The target is a PaaI family thioesterase from Nitratireductor sp.

Target sequence: MKNSLEGAAFKIPDTPMRRWLQFDATEQPDVFRMTFDDRHIGNPFIRALHGGVVGSMVEMSAEMLVRSLAQPGQSVELVSSAIDYIRVTKDVDLFARPALVRQGRRLVFAEVWCWQDSEELPVARGNCTIRIF

Starting binder sequence: DRYFKMMLRFYEFDLKFLFGKDPYYKKLSKLQKKVIKLAEENMEKPDKKLIKKIDKLFKKMLKIAKKSKNPFLLKFFLLMKKAFIEYFPEENS

A model of the two together, with the target as the first chain:
């Protein structure tokens, strides 16, 4: 299914967290990348990504999808999320693909899959509830 | 910012999860909570006095963490300091 991320001149907002996370679009319109830096490490023993980094990747990716669905002048607000941490992460880039689950009148429900080495071996999955108003 | 608040909760969780049995955990946890509270208050209206207080608390935590037989405790707080510094841009950069 073609999403709004592909069809419009979509621009990721320049926020402190976007810069800190090093969150960017990729050549695939529905895939986002966190470029790894040591700042993203949470567990120094195994050099695994901070859980909040993975969580931010889930939530920010879902927000970008929903922003692409919003009309000019509308606001987007994340209401809640639930994140499943599936595999131990590594000190490399993190990718995320948000997908629309359901779009209601005021609420959008999105699912996000995250991976590092291969999309077939996800490291995390999240569900986000996002309000458009 | 909700993202930064999420990061702060994971720092508290990770300290307990990874180092809860370390002899210095209780003292470091108390100081970590202080720096996290200051960071949350500084989020909306950062000023140099609060940022200097945060830096001073990190200096205390690093000094204590250096005493542990577990060298990863010091690495944990060095990584946390780096994350905080790079989130709150300084006046000179």
């Amino acid at each position: 299914m073609k999403n709004s991320l592909e069809g419009a001149a979509f621009k990721i907002p320049d926020t402190p967290m976007r810069r800190w996370l090093q969150f960017d679009a990729t050549e695939q319109p529905d895939v986002f990348r966190m470029t790894f830096d040591d700042r993203h490490i949470g567990n120094p023993f195994i050099r695994a990504l901070h859980g909040g980094v993975v969580g931010s990747m889930v939530e920010m990716s879902a927000e970008m999808l929903v922003r692409s669905l919003a009309q000019p002048g509308q606001s987007v607000e994340l209401v809640s999320s639930a994140i499943d941490y599936i595999r131990v992460t590594k000190d490399v880039d993190l990718f995320a693909r948000p997908a629309l689950v359901r779009q209601g009148r005021r609420l959008v429900f999105a699912e996000v899959w995250c991976w590092q080495d291969s999309e077939e071996l996800p490291v995390a999955r999240g569900n986000c509830t996002i309000r458009i108003f | 910012d909700r993202y930064f608040k999420m990061m702060l909760r994971f720092y508290e969780f990770d300290l307990k999860f990874l180092f809860g049995k370390d002899p210095y955990y209780k003292k470091l946890s108390k100081l970590q909570k202080k720096v996290i509270k200051l960071a949350e208050e500084n989020m909306e209206k950062p000023d140099k006095k609060l940022i200097k207080k945060i830096d001073k608390l990190f200096k205390k935590m690093l000094k204590i963490a250096k005493k542990s037989k577990n060298p990863f405790l010091l690495k944990f707080f060095l990584l946390m300091k780096k994350a905080f510094i790079e989130y709150f841009p300084e006046e000179n950069s």

All structures and outcomes described here are computed predictions, and none has been measured.

## Step 1: Phe72Tyr

Phe72, in the binder's fourth helix, packs against Pro44 and Phe45 in a target loop. With Phe72Tyr, binding would probably be improved. Tyrosine keeps the same contacts, so they do not explain the gain, though its hydroxyl may suit a partly exposed site. The replacement enters the working design.

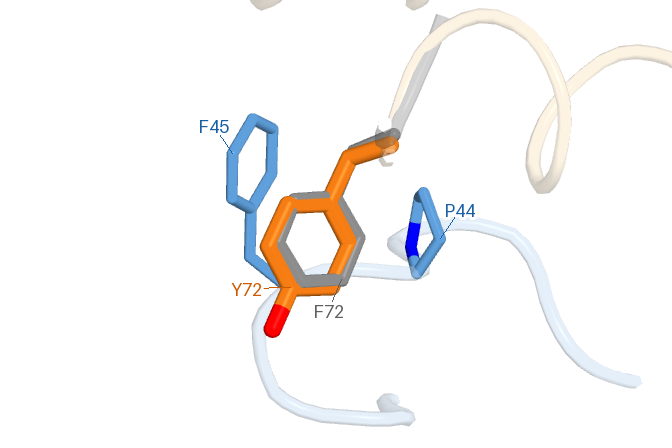
Phe72Tyr beside target Pro44 and Phe45, with the old side chain gray, the new one orange and target residues blue. Dashes in these pictures mark polar contacts in a single prediction; the description keeps to bonds found in a majority of the models.

## Step 2: Phe10Glu

Phe10, in the binder's first helix, lies against target His50, Gly51 and Gly52. Introducing Phe10Glu is predicted to lower binding sharply. The variant cannot be placed on the target with confidence. Glycines leave the backbone open for a flat ring to cover, and a carboxylate there would probably shed water without compensation. Phe10 stays.

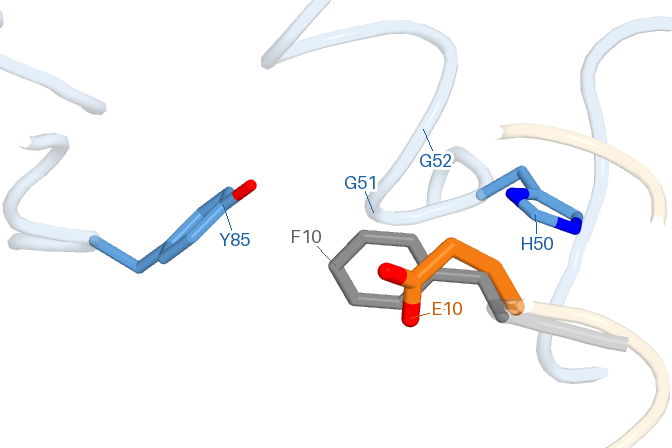
Phe10Glu, laid onto the earlier design's pose, with target His50, Gly51, Gly52 and Tyr85.

## Step 3: Tyr87Phe

Tyr87, in the binder's fourth helix, rests on target Pro16, Met17 and Trp20. From what the model says, Tyr87Phe likely diminishes binding. Phenylalanine touches the same residues, while binder Met6 loses contact with target Ser56. The hydroxyl had no evident hydrogen-bond partner on the target, so the cause is unclear. Tyr87 is retained.

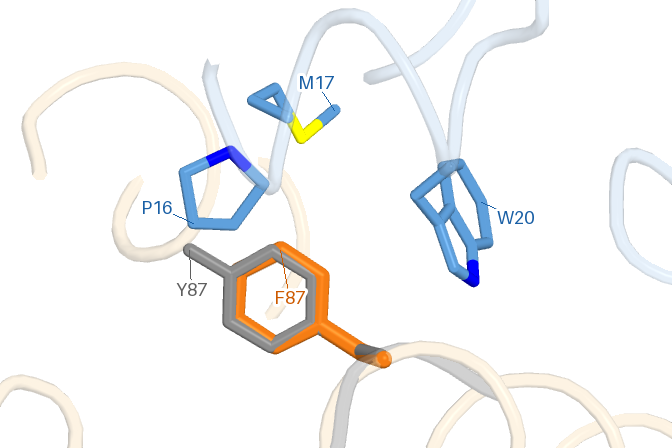
Tyr87Phe with target Pro16, Met17 and Trp20.

## Step 4: Phe4Tyr

Phe4, in the binder's first helix, only grazes target Met17. If Phe4Tyr were made, binding would probably be compromised. The new tyrosine has no lasting contact with the target. Binder Tyr3 gains a hydrogen bond to the backbone of target Met60, and binder Met7 reaches target Met17, so the contacts offer little explanation for the decline. The working design keeps Phe4.

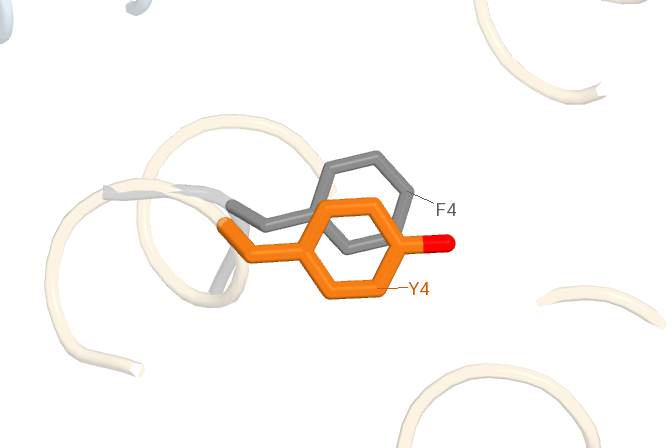
Phe4Tyr, with no target residue close enough to be drawn.

## Step 5: Leu18Tyr

Leu18, in the binder's first helix, packs against Asn43 and Phe45 of the target loop. Introducing Leu18Tyr is expected to lower binding. Tyrosine keeps those contacts and adds a hydrogen bond to Asn43. Such a bond only replaces bonds to water, and here it may not repay the cost of fitting a larger, stiffer side chain. Leu18 stays.

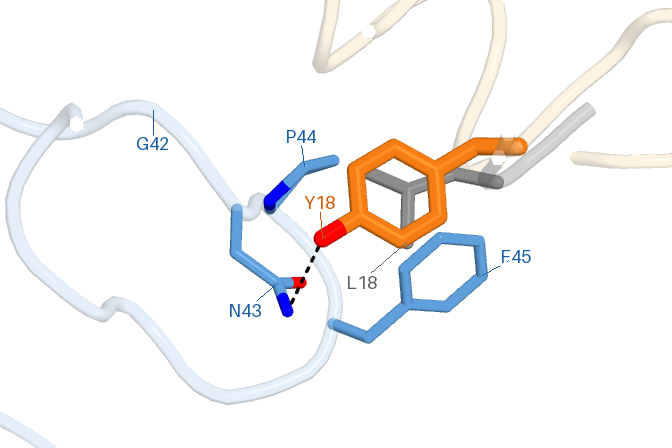
Leu18Tyr with target Gly42, Asn43, Pro44 and Phe45.

## Step 6: Asn70Ile

Asn70 sits in a binder loop just before the fourth helix and brushes target Phe45. From what the model says, Asn70Ile likely diminishes binding greatly. No reliable bound arrangement emerges, which so light a contact hardly explains. Asparagine often caps the start of a helix by hydrogen bonding to its backbone, which isoleucine cannot do, so the damage may lie within the binder. Asn70 is kept.

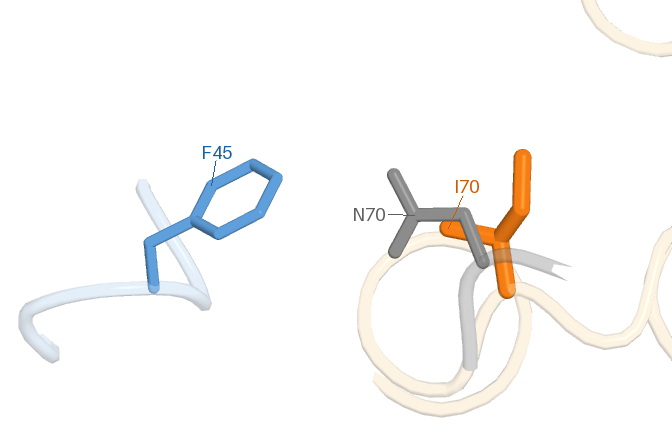
Asn70Ile, laid onto the earlier design's pose, beside target Phe45.

## Step 7: Tyr3Asp

Tyr3, in the binder's first helix, packs against target Met17, Ser56, Glu59 and Met60 and hydrogen bonds to Glu63. With Tyr3Asp, binding would probably be severely compromised. Aspartate still touches Met17 and Ser56 but brings its negative charge close to Glu59. Binder Met6 also loses target Ser56, and binder Met7 loses a backbone hydrogen bond to target His50. Charge repulsion plausibly unsettles this end of the helix. Tyr3 remains in the working design.

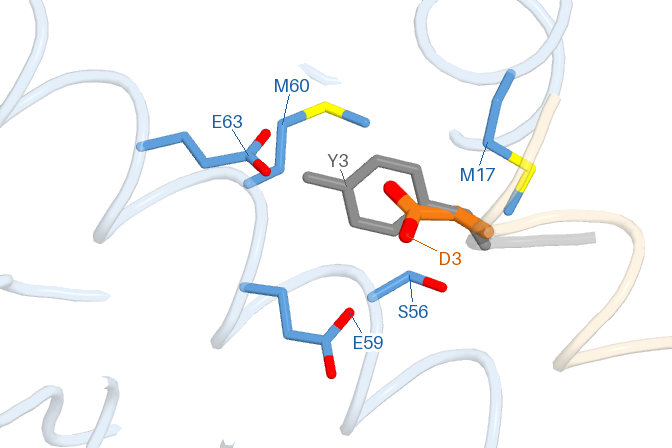
Tyr3Asp with target Met17, Ser56, Glu59, Met60 and Glu63.

## Step 8: Glu86Asp

Glu86, in the binder's fourth helix, packs against target Arg39 and forms a salt bridge with it, while lying near the like-charged target Asp37. Introducing Glu86Asp is predicted to raise binding. Aspartate preserves all of this. Binder Ala83 now packs against Arg39 too, although binder Lys82 comes near that residue's positive charge. The shorter side chain may draw the arginine closer to the helix and give up less flexibility on binding. Asp86 joins Tyr72 in the working design.

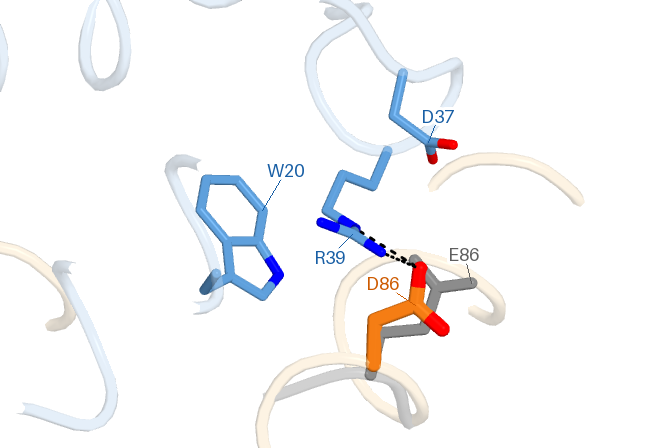
Glu86Asp with target Trp20, Asp37 and Arg39.

## Step 9: Phe76Tyr

Phe76, in the binder's fourth helix, lies against target Pro44. From what the model says, Phe76Tyr likely has little effect on binding. Tyrosine packs against the proline as well. Aromatic faces pair well with proline rings, and the added hydroxyl seems neither to help nor to obstruct. With no clear gain, Phe76 stays.

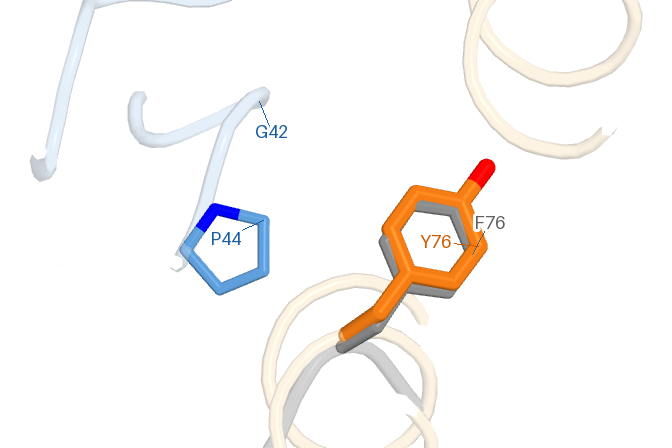
Phe76Tyr with target Gly42 and Pro44.

## Step 10: Lys82Leu

Lys82, in the binder's fourth helix, forms a salt bridge with target Asp37 and packs against Asp38 and Arg39, despite sharing the arginine's charge. If Lys82Leu were made, binding would probably be badly compromised. Leucine keeps the packing but cannot form the bridge. Binder Leu79 also loses target Asp38, and binder Ala83 loses target Arg39. The positive charge likely anchors the helix to this acidic stretch, so Lys82 is retained.

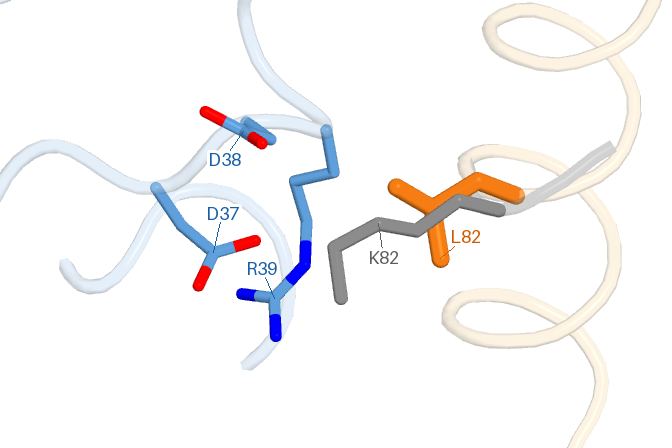
Lys82Leu with target Asp37, Asp38 and Arg39.

## Step 11: Tyr3Gln

Binder Tyr3 spans target Met17, Ser56, Glu59 and Met60, with a hydrogen bond to Glu63. Introducing Tyr3Gln is expected to raise binding. Glutamine gives up Met60 and Glu63, keeps the other packing and hydrogen bonds to Glu59. Binder Asp1 now touches target Met17, and binder Arg2 packs against target Glu59. A neutral amide can donate a hydrogen bond to the carboxylate that aspartate probably repelled, and its smaller size may let the helix tip settle closer than tyrosine allowed. Gln3 is carried forward.

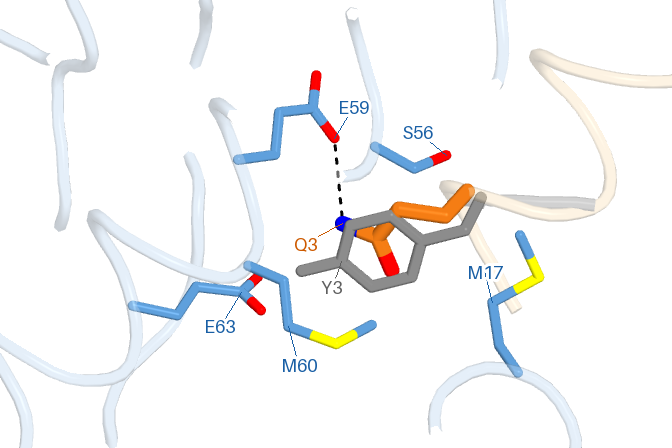
Tyr3Gln with target Met17, Ser56, Glu59, Met60 and Glu63.

## Step 12: Tyr11Phe

Tyr11, in the binder's first helix, packs against target His50. From what the model says, Tyr11Phe likely diminishes binding. The ring still meets His50, so the contacts do not account for the loss. The hydroxyl may be useful facing water or the binder itself. The working design keeps Tyr11.

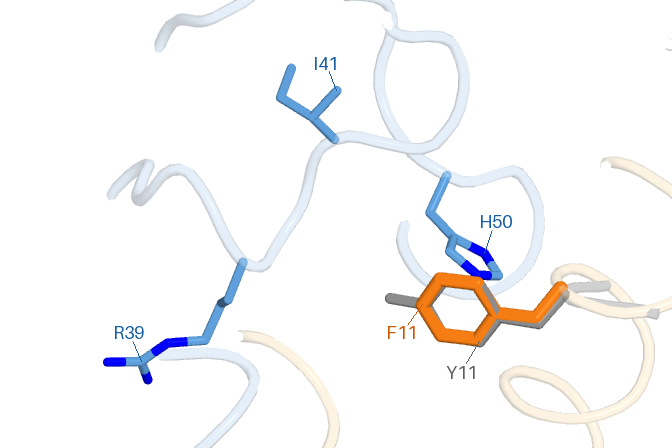
Tyr11Phe with target Arg39, Ile41 and His50.

## Step 13: Phe10Glu

Binder Phe10 still covers target His50, Gly51 and Gly52 in a working design that now includes Gln3 and Asp86. If Phe10Glu were made here, binding would probably be severely compromised. As in step 2, the variant has no dependable position on the target. The gains elsewhere apparently cannot offset trading this ring for a charge. Phe10 stays.

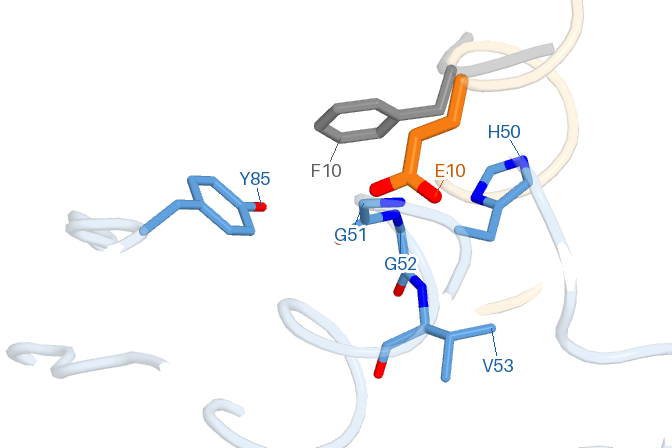
Phe10Glu, laid onto the earlier design's pose, with target His50, Gly51, Gly52, Val53 and Tyr85.

## Step 14: Tyr87Phe

Binder Tyr87 continues to rest on target Pro16, Met17 and Trp20. Introducing Tyr87Phe into the current working design is predicted to leave binding roughly intact. The ring keeps its contacts, and binder Lys82 no longer sits near the like charge of target Arg39. Taken with the decline in step 3, this suggests that the ring does the packing, while the hydroxyl's value may depend on the rest of the binder. Tyr87 is kept.

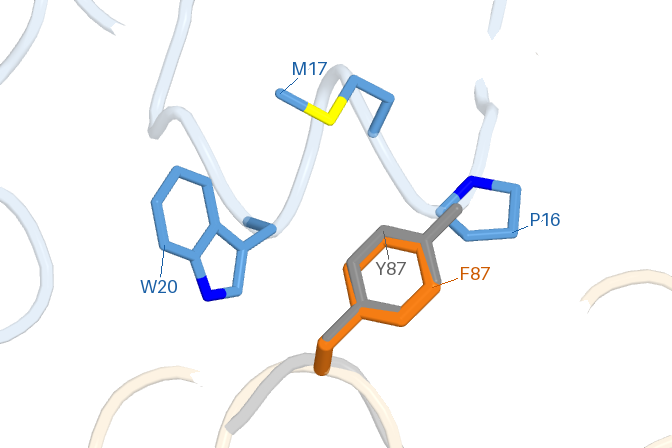
Tyr87Phe with target Pro16, Met17 and Trp20.

## Step 15: Asp14Tyr

Asp14, in the binder's first helix, makes only glancing contact with target Gly42 and His50. From what the model says, Asp14Tyr likely has little effect on binding. Tyrosine packs against both and hydrogen bonds to the backbone of target Gly51, but binder Met6 loses target Ser56. The local gain may be offset by a small shift farther along the helix. Asp14 stays.

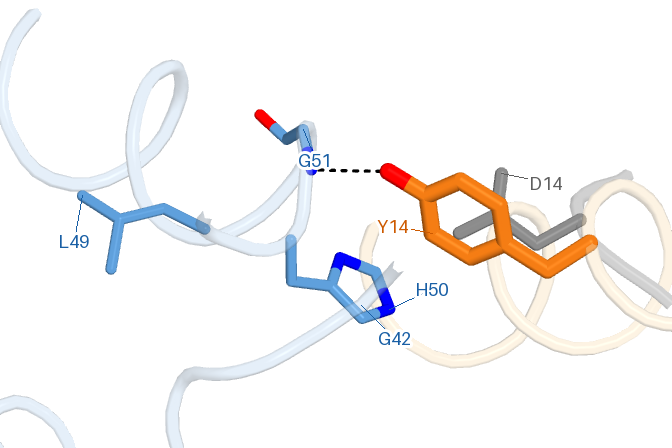
Asp14Tyr with target Gly42, Leu49, His50 and Gly51.

## Step 16: Ala83Thr

Ala83, in the binder's fourth helix, packs against target Trp20 and Arg39, and its backbone hydrogen bonds to Trp20. With Ala83Thr, binding would probably be compromised. Threonine keeps the Trp20 interactions but not the Arg39 contact. Binder Leu79 loses target Asp38 and Pro44, and binder Lys82 loses its bridge to target Asp37. Meanwhile, binder Gln3 and Phe10 reach target Met60 and Tyr85, respectively. The branched side chain may wedge the fourth helix outward and tilt the binder. Ala83 is retained.

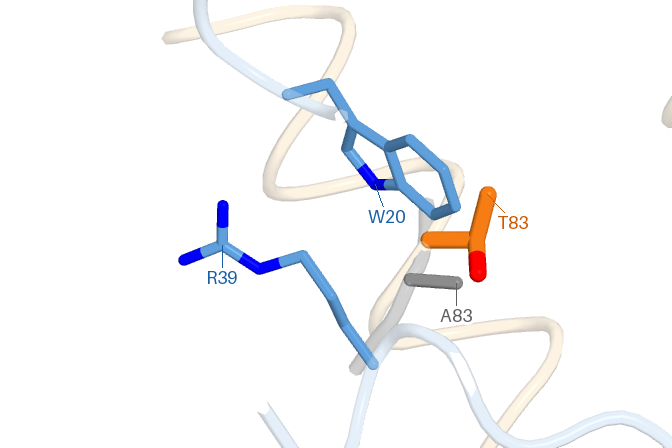
Ala83Thr with target Trp20 and Arg39.

## Step 17: Lys82Tyr

Binder Lys82 pairs its charge with target Asp37 and lies along Asp38 and Arg39. Introducing Lys82Tyr is expected to lower binding greatly. Tyrosine packs against all of them and hydrogen bonds to Asp37, while binder Lys75 gains contact with target Pro44. Like leucine, however, it is uncharged, which suggests that neither packing nor a neutral hydrogen bond substitutes for the salt bridge. Lys82 stays.

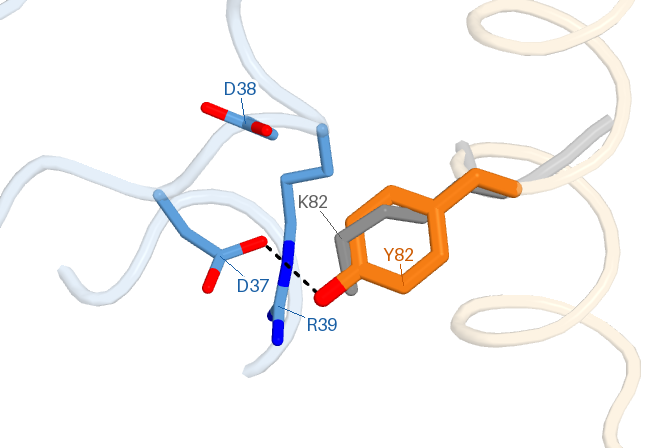
Lys82Tyr with target Asp37, Asp38 and Arg39.

## The resulting design

The best design carries Phe72Tyr, Glu86Asp and Tyr3Gln. It is predicted to bind far better than the starting binder, and its interface is modelled with confidence.

Final binder sequence: DRQFKMMLRFYEFDLKFLFGKDPYYKKLSKLQKKVIKLAEENMEKPDKKLIKKIDKLFKKMLKIAKKSKNPYLLKFFLLMKKAFIDYFPEENS

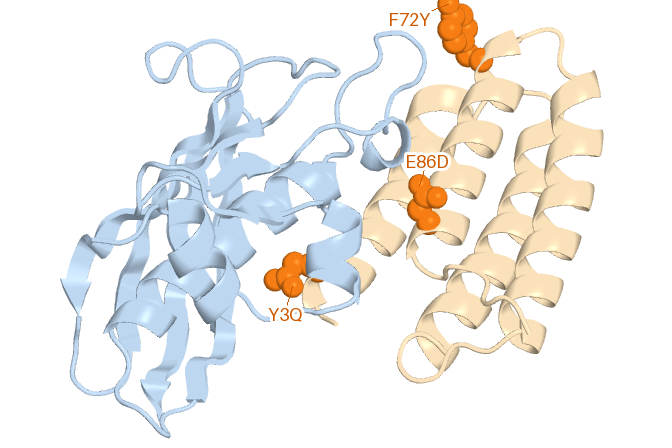
The whole final complex, with the target pale blue, the binder pale orange and the side chains that differ from the start as orange spheres.

## What this target wants from a binder

Along the binder's first helix, the predictions favor phenylalanine at position 10 over the target's His50 and neighboring glycines, with Tyr11 alongside. At position 3 they favor glutamine, a neutral hydrogen-bond donor for target Glu59, which also forms a salt bridge with binder Arg2. Binder Met6 and Met7 add packing, though neither was varied. Acidic side chains are strongly disfavored at position 10 and, judging by aspartate, at position 3.

The target's Asn43 to Phe45 loop is met by hydrophobic and aromatic side chains. Here the predictions prefer leucine to tyrosine at binder position 18 and tyrosine to phenylalanine at 72, and accept either ring at 76. Binder Asn70 is best preserved despite its slight contact, perhaps for structural reasons.

Farther along the fourth helix, they favor matched charges and a close fit: Lys82 for target Asp37, the short Asp86 for target Arg39, and the small Ala83 against target Trp20. An aromatic ring at binder position 87 covers target Pro16, Met17 and Trp20, with tyrosine the safer choice. The predictions argue against removing the charge at 82, adding bulk at 83, or adopting tyrosine simply for an extra hydrogen bond, which brings no computed gain at positions 14, 18 or 82.